# Side-chain preferences of a minibinder against an Arm DNA-binding domain protein

The target was an Arm DNA-binding domain-containing protein from Flavobacteriaceae, possibly a single domain of it.

Target sequence: MKTTQTFSVLFWLKQSSIKNGKAPLYARITVNGKRAELSLKRKVLVSEWDSNKSRLKGLGDEAKLLNEFLKQISADLFGVYQNLKRDGKLITSSIIKSRYLGEDDSRHALTDIIDYHNIHMKSR

The site comprised a helical face running from target D61 to V80, flanked by K41 and R42 and by Y100, L101 and G102. All structures and outcomes here were computed, and none was tested by experiment. Each round mutated the running best, initially a 94-residue minibinder.

Starting design: NSSSSRIRRARRELRRALRAQLKVVSRLLYRPELREVIRALEALEKKPTSKLIRLARELLENLFSPSNRRYIKRRNYRSLKKAAKAFLKEIEAQ

Folding the sequences together gives this model.
């Protein structure tokens, strides 16, 4: 199989859950067009969020702290991706999410294989 | 004077406890949260503002939220919790 893999991380606000002008912040991991999402357990003012740049607007300490937090998450997720690639292991967005969270990889890997199989069998 | 000294001591001890927890945490998500609180405390040390104090309180309280409880390593839990309570007590007296 050709190894033209794509990997990206996007941060976004779940505006359907807006409360008092704030919405929950999520990371979206995309590997070869398949998505996995994880809550960053932050609520962010929608008016202060730059959706094009996936970060808070402004130069204040609050924006600097959150934007640095997001940079670290992106770097850590990319590091998980690189480690899997180096080791020749199965790479899915769900596996990256599971390893990032420090969960039991064998249990999550089996769950990911079952989900992968079900999705691809449906499309047949 | 005495209040300022107690806050500096509590902040220093909390930062030490956060770094100790950071050394034993294997979960990547909880590690950035620990680092973020450390950075907020460092920013408070350089430029204490009421906005930054509120942010540091919110970040610290979120660190101990029920959703993060499974990530807190037992080894350092008591000292981290004690240091966090001491810091929150001192900034509430402001």
């Amino acid at each position: 199989m050709k190894t033209t893999q794509t990997f990206s991380v996007l941060f976004w606000l779940k505006q359907s859950s807006i409360k008092n002008g704030k919405a929950p912040l999520y990371a979206r991991i995309t590997v070869n067009g398949k998505r996995a999402e994880l809550s960053l357990k932050r609520k962010v003012l929608v008016s202060e969020w730059d959706s094009n740049k996936s970060r808070l607007k402004g130069l204040g300490d609050e924006a600097k702290l959150l934007n640095e937090f997001l940079k670290q998450i992106s770097a850590d997720l990319f590091g998980v991706y690189q480690n899997l690639k180096r080791d020749g292991k199965l790479i899915t967005s769900s596996i990256i999410k599971s390893r990032y969270l420090g969960e039991d990889d064998s249990r999550h890997a089996l769950t990911d294989i079952i989900d992968y199989h079900n999705i691809h069998m449906k499309s047949r | 004077n005495s209040s300022s000294s107690r806050i500096r001591r509590a902040r220093r001890e909390l930062r030490r406890a956060l770094r100790a927890q950071l050394k034993v945490v294997s979960r990547l998500l909880y590690r950035p949260e620990l680092r973020e609180v450390i950075r907020a405390l460092e920013a408070l040390e350089k430029k204490p503002t009421s906005k930054l104090i509120r942010l540091a309180r919110e970040l610290l309280e979120n660190l101990f939220s029920p959703s993060n409880r499974r990530y807190i390593k037992r080894r350092n839990y008591r000292s981290l919790k004690k240091a966090a309570k001491a810091f929150l007590k001192e900034i509430e007296a402001q």

## The flanks and the helical face

Round 1 introduced S26R+L29N+K51R. Binder S26 had no stable contact, L29 lay against target Y100 and L101, and K51 grazed target E62. Predicted binding was far stronger, and this became the running best. The pose shifted, N29 kept the leucine's partners, and R51 formed a salt bridge with E62, a plausible though unisolated source of the gain.

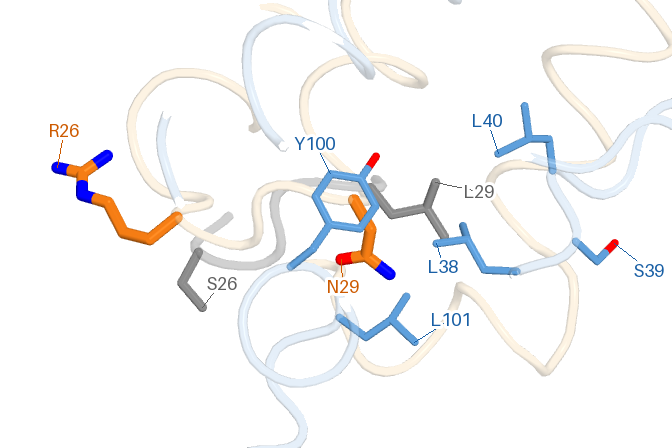
L29N and S26R near target Y100 and L101, with old side chains gray, new ones orange and target residues blue. These views use one predicted model apiece and draw its polar contacts as dashes; only those that persist from model to model count as bonds in the text.

In round 2, R27T+L28Y+R51S replaced a hydrogen bond to the target G102 backbone, a contact with target Y100 and the E62 bridge, respectively. The variant scored below the running best. Y28 reached target D76, V80 and N83, but apparently could not offset the lost arginine interactions.

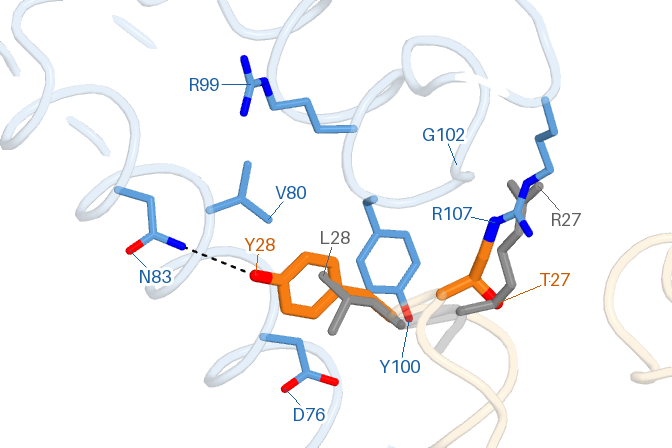
L28Y and R27T near target D76, V80, N83, Y100 and G102.

Round 3 tested E36R+L55A+R70N. Binder E36 bridged to target R42 and touched F69, L55 rested against target E62 and L65, and R70 had no steady partner. Predicted binding was far weaker. No reliable pose emerged, perhaps because R36 would face another positive charge.

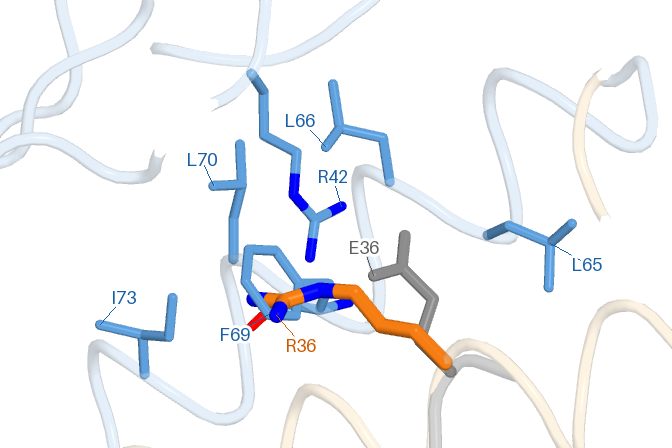
E36R, overlaid on the earlier pose, near target R42 and F69.

R27Y+P32Y+R51I, in round 4, altered the binder's contacts with target G102, F69 and E62. The result was expected to be a much weaker binder. It could not be placed confidently; both arginines were gone, and tyrosine may have been too bulky at 32.

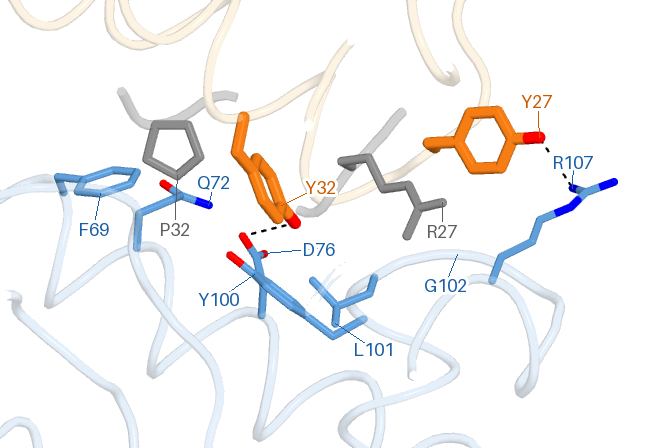
P32Y and R27Y near target F69, Q72 and G102.

Round 5 combined R51Q+L55I+L59K, at positions touching target E62, E62 and L65, and, faintly, R42. These mutations were predicted to weaken binding greatly. Q51 made no salt bridge, I55 lost L65, and K59 brought a probably repulsive charge near R42.

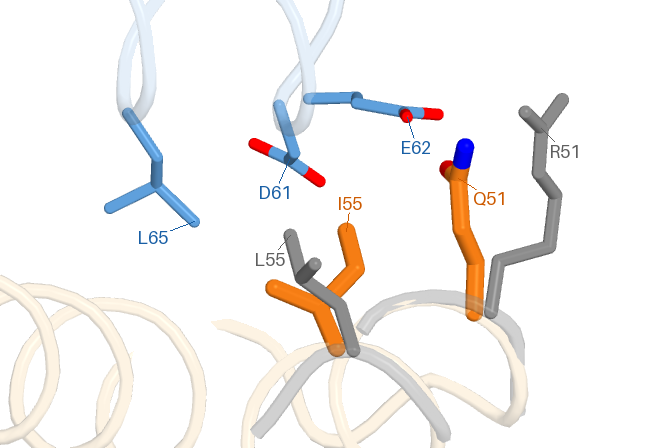
L55I and R51Q near target D61, E62 and L65, with the old binder overlaid on the new pose.

## The Y100–L101 patch and its neighbours

Round 6 made N29S+A43K+S67P. Binder N29 sat against target Y100 and L101, while A43 and S67 brushed target D61 and K41. The variant scored far below the running best. Its placement was uncertain, although proline may have disrupted the binder's fourth helix.

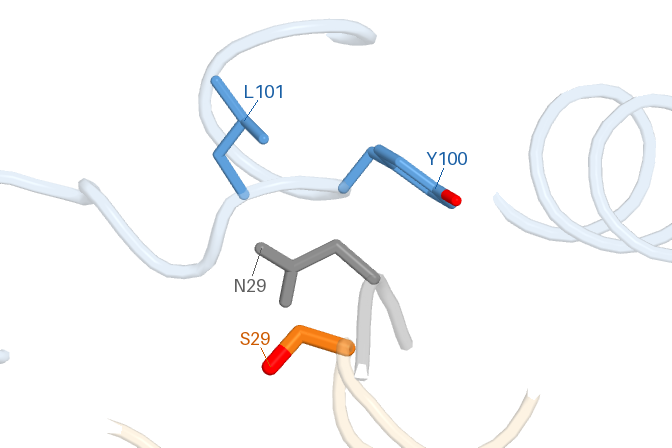
N29S, overlaid on the earlier pose, near target Y100 and L101.

In round 7, N29D+E33L+A43G changed the same Y100–L101 contact, along with one to target F69 and the slight one to D61. Predicted binding was much weaker. No dependable pose resulted. Charge against a largely nonpolar patch and glycine within a helix were both possible costs.

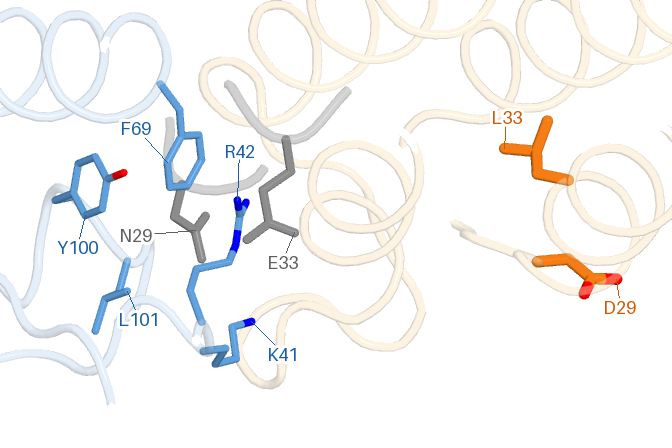
N29D and E33L, overlaid on the earlier pose, near target R42, F69, Y100 and L101.

Round 8 tried A40I+Y71F, where the alanine met target L65 and the tyrosine skimmed target L101. The pair was predicted to weaken binding sharply. Both contacts persisted and binder L55 lost target E62, which hardly explained so large a drop.

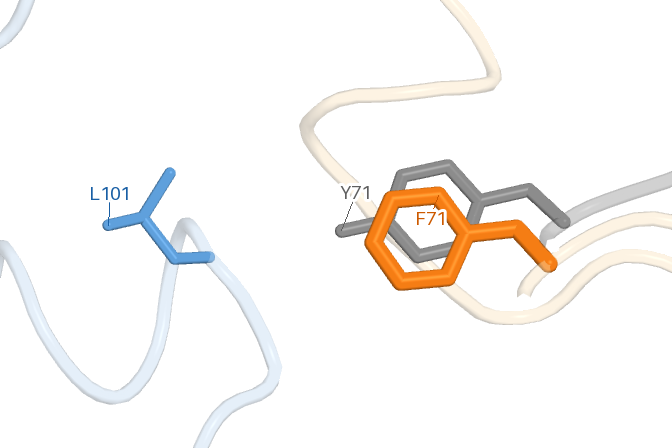
Y71F beside target L101.

N29R+R39V followed in round 9, replacing contacts with target Y100 and L101 and with target E68. This design was expected to be a far weaker binder. In a shifted pose, V39 traded E68 for L65, and R29 approached target K41, suggesting charge repulsion.

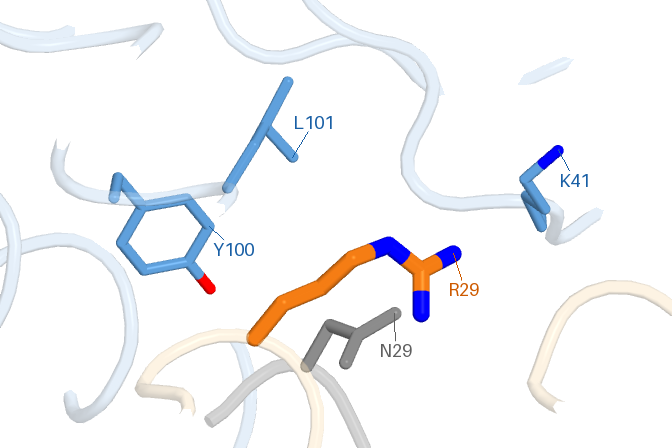
N29R near target K41, Y100 and L101.

Round 10 introduced L28F+R35Q+A40T, at residues touching target Y100, Q72 (lightly) and L65. It scored below the running best. The pose moved, F28 added target D76 and V80, and Q35 sat closer against Q72. As in round 2, an aromatic at 28 added contacts without a net benefit, for reasons that remained unclear.

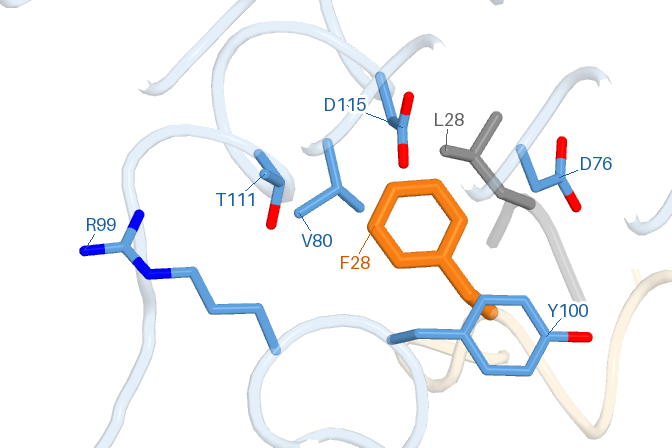
L28F near target D76, V80 and Y100.

## Around K41 and R42

Round 11 tested E36H+R57K+E58Q. Only E36 engaged the target, through its R42 bridge and F69 contact. Predicted binding was stronger, and all three mutations were carried forward. In a shifted pose, H36 hydrogen-bonded to R42 and lay against target L65, L66 and F69. Histidine probably suited this mixed surface by combining a polar group with a flat ring, though it was never tested alone.

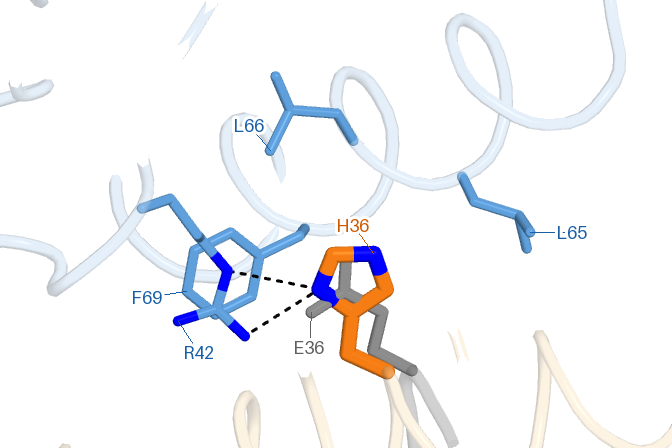
E36H near target R42, L65, L66 and F69.

Round 12 made N29V+A40L+N68D. Binder N29 touched target Y100 and L101, now with a backbone hydrogen bond to Y100; A40 grazed target L65; and N68 hydrogen-bonded to target K41. The variant scored about level and was not retained. L40 contacted L65 and D68 bridged to K41. V29 preserved the asparagine's interactions, suggesting that the amide was dispensable.

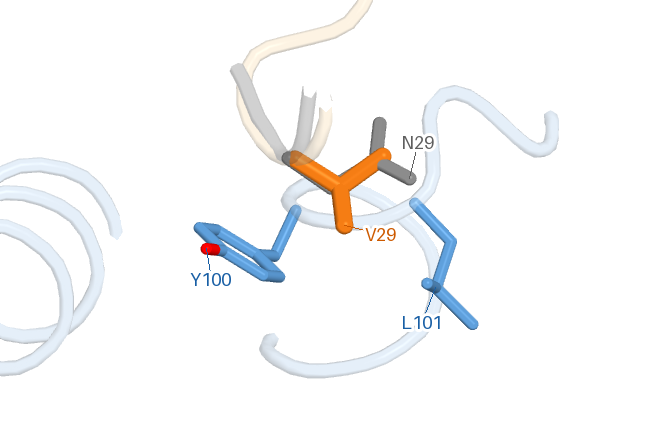
N29V beside target Y100 and L101.

In round 13, N62G+S67D replaced two residues hydrogen-bonded to target K41, the first through the lysine's backbone. Predicted binding was essentially unchanged, so the running best stood. G62 lost contact while D67 formed a salt bridge with K41, and the effects may have cancelled.

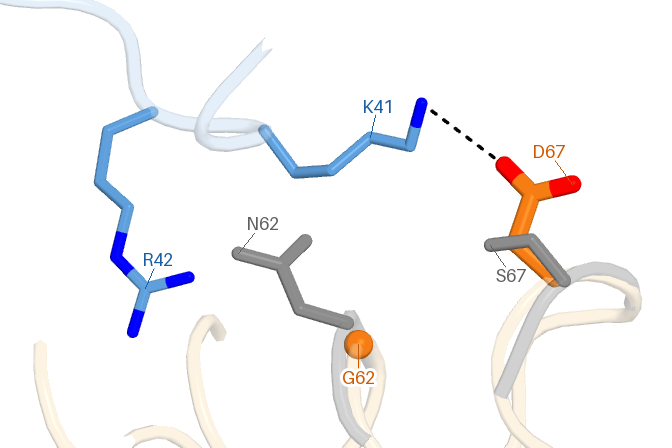
S67D and N62G near target K41 and R42.

Round 14 combined R27S+E33F+L55V. Binder R27 bonded to target G102, E33 now bridged to target R42, and L55 touched target E62. The design scored far below the running best. The pose shifted, S27 disengaged, and F33 and V55 made only marginal contacts, so the lost polar anchors were a likely cause.

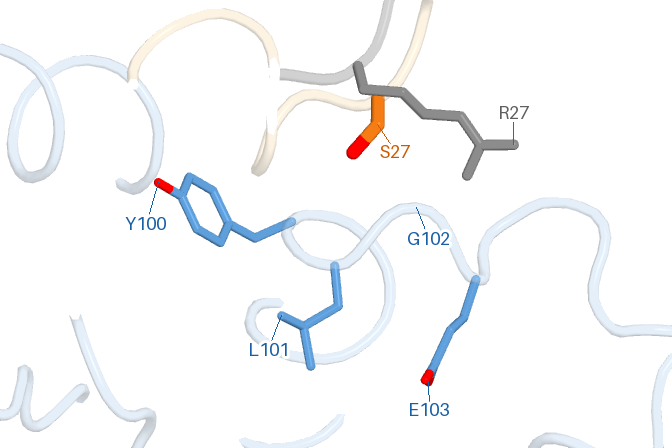
R27S near target G102 and E103.

R27Q+E33V+L52V, in round 15, altered those G102 and R42 anchors and a contact with target D61. Predicted binding was far weaker. No convincing pose was found, again consistent with a need for R27, E33 or both.

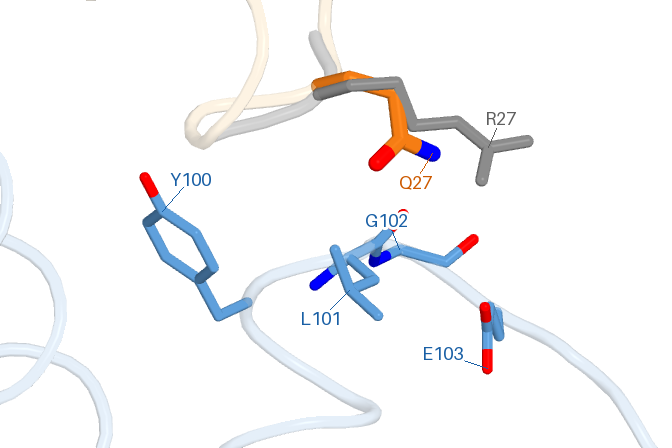
R27Q, overlaid on the earlier pose, near target G102 and E103.

## The face from L65 to I73

Round 16 introduced P32A+N68F. The proline contacted target F69, Q72 and I73, and the asparagine bonded to target K41. The design was expected to be a stronger binder and became the running best. A32 kept only F69 and F68 had no stable partner, but binder L28 gained target D76 and binder N62 added a backbone hydrogen bond to K41. Alanine may have regularized the second helix, although neither mutation was isolated.

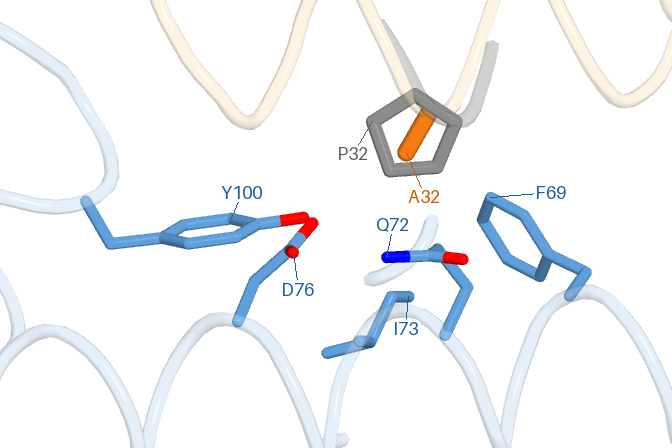
P32A near target F69, Q72 and I73.

Round 17 tested R39H+A40I+N62D. Binder R39 touched target L65 and bridged to E68, A40 brushed L65, and N62 hydrogen-bonded to target K41. The mutations were predicted to weaken binding. As the pose shifted, I40 met L65, but H39 lost the bridge and D62 disengaged, probably outweighing that gain.

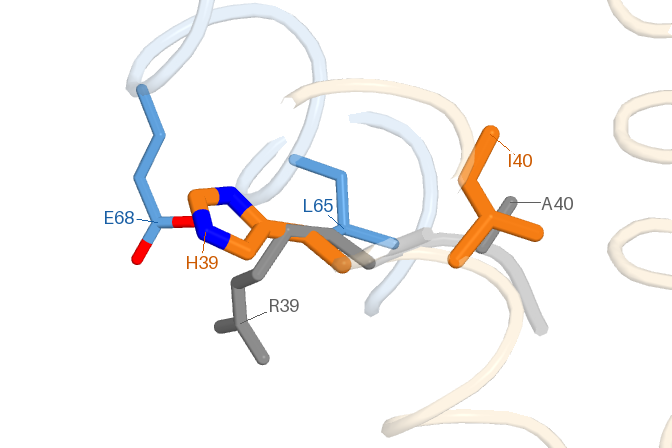
R39H and A40I near target L65 and E68.

## What the target favors

The best design came from round 16. It carried S26R+L29N+P32A+E36H+K51R+R57K+E58Q+N68F and scored far above the start, with a confidently predicted interface.

Final design: NSSSSRIRRARRELRRALRAQLKVVRRLNYRAELRHVIRALEALEKKPTSRLIRLAKQLLENLFSPSFRRYIKRRNYRSLKKAAKAFLKEIEAQ

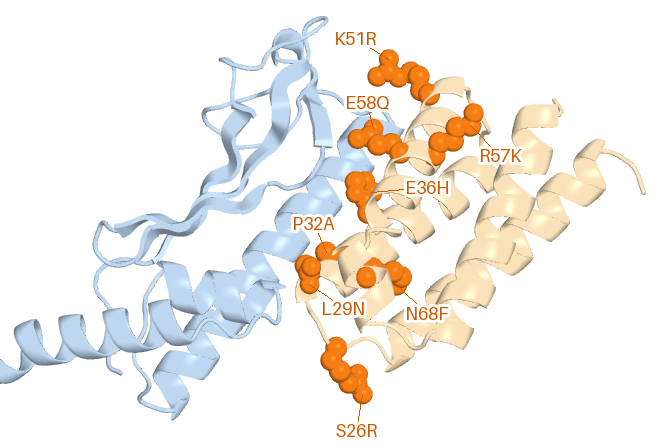
The final complex, with the target pale blue, the binder pale orange and side chains that differ from the start as orange spheres.

With the caveat that mutations were always tested in groups, the predictions favored a helix laid along target L65, L66 and F69, with histidine at binder position 36 and a small alanine at 32. Polar anchors surrounded it: binder R27 to the target G102 backbone, E33 to target R42, R39 to target E68 and R51 to target E62. Every variant replacing one of these four residues scored lower, as did those replacing binder L28 or L55. Against target Y100 and L101, position 29 accommodated uncharged asparagine or valine, whereas variants with serine, aspartate or arginine scored poorly. Binder N62 held target K41, though its loss was tolerated alongside S67D.

The predictions argued against positive charges near target K41 and R42, aromatics at binder positions 28 and 32, and hydrophobic replacements for E33. Enlarging binder A40 never brought a net gain, and additional contacts alone were a poor guide to predicted binding.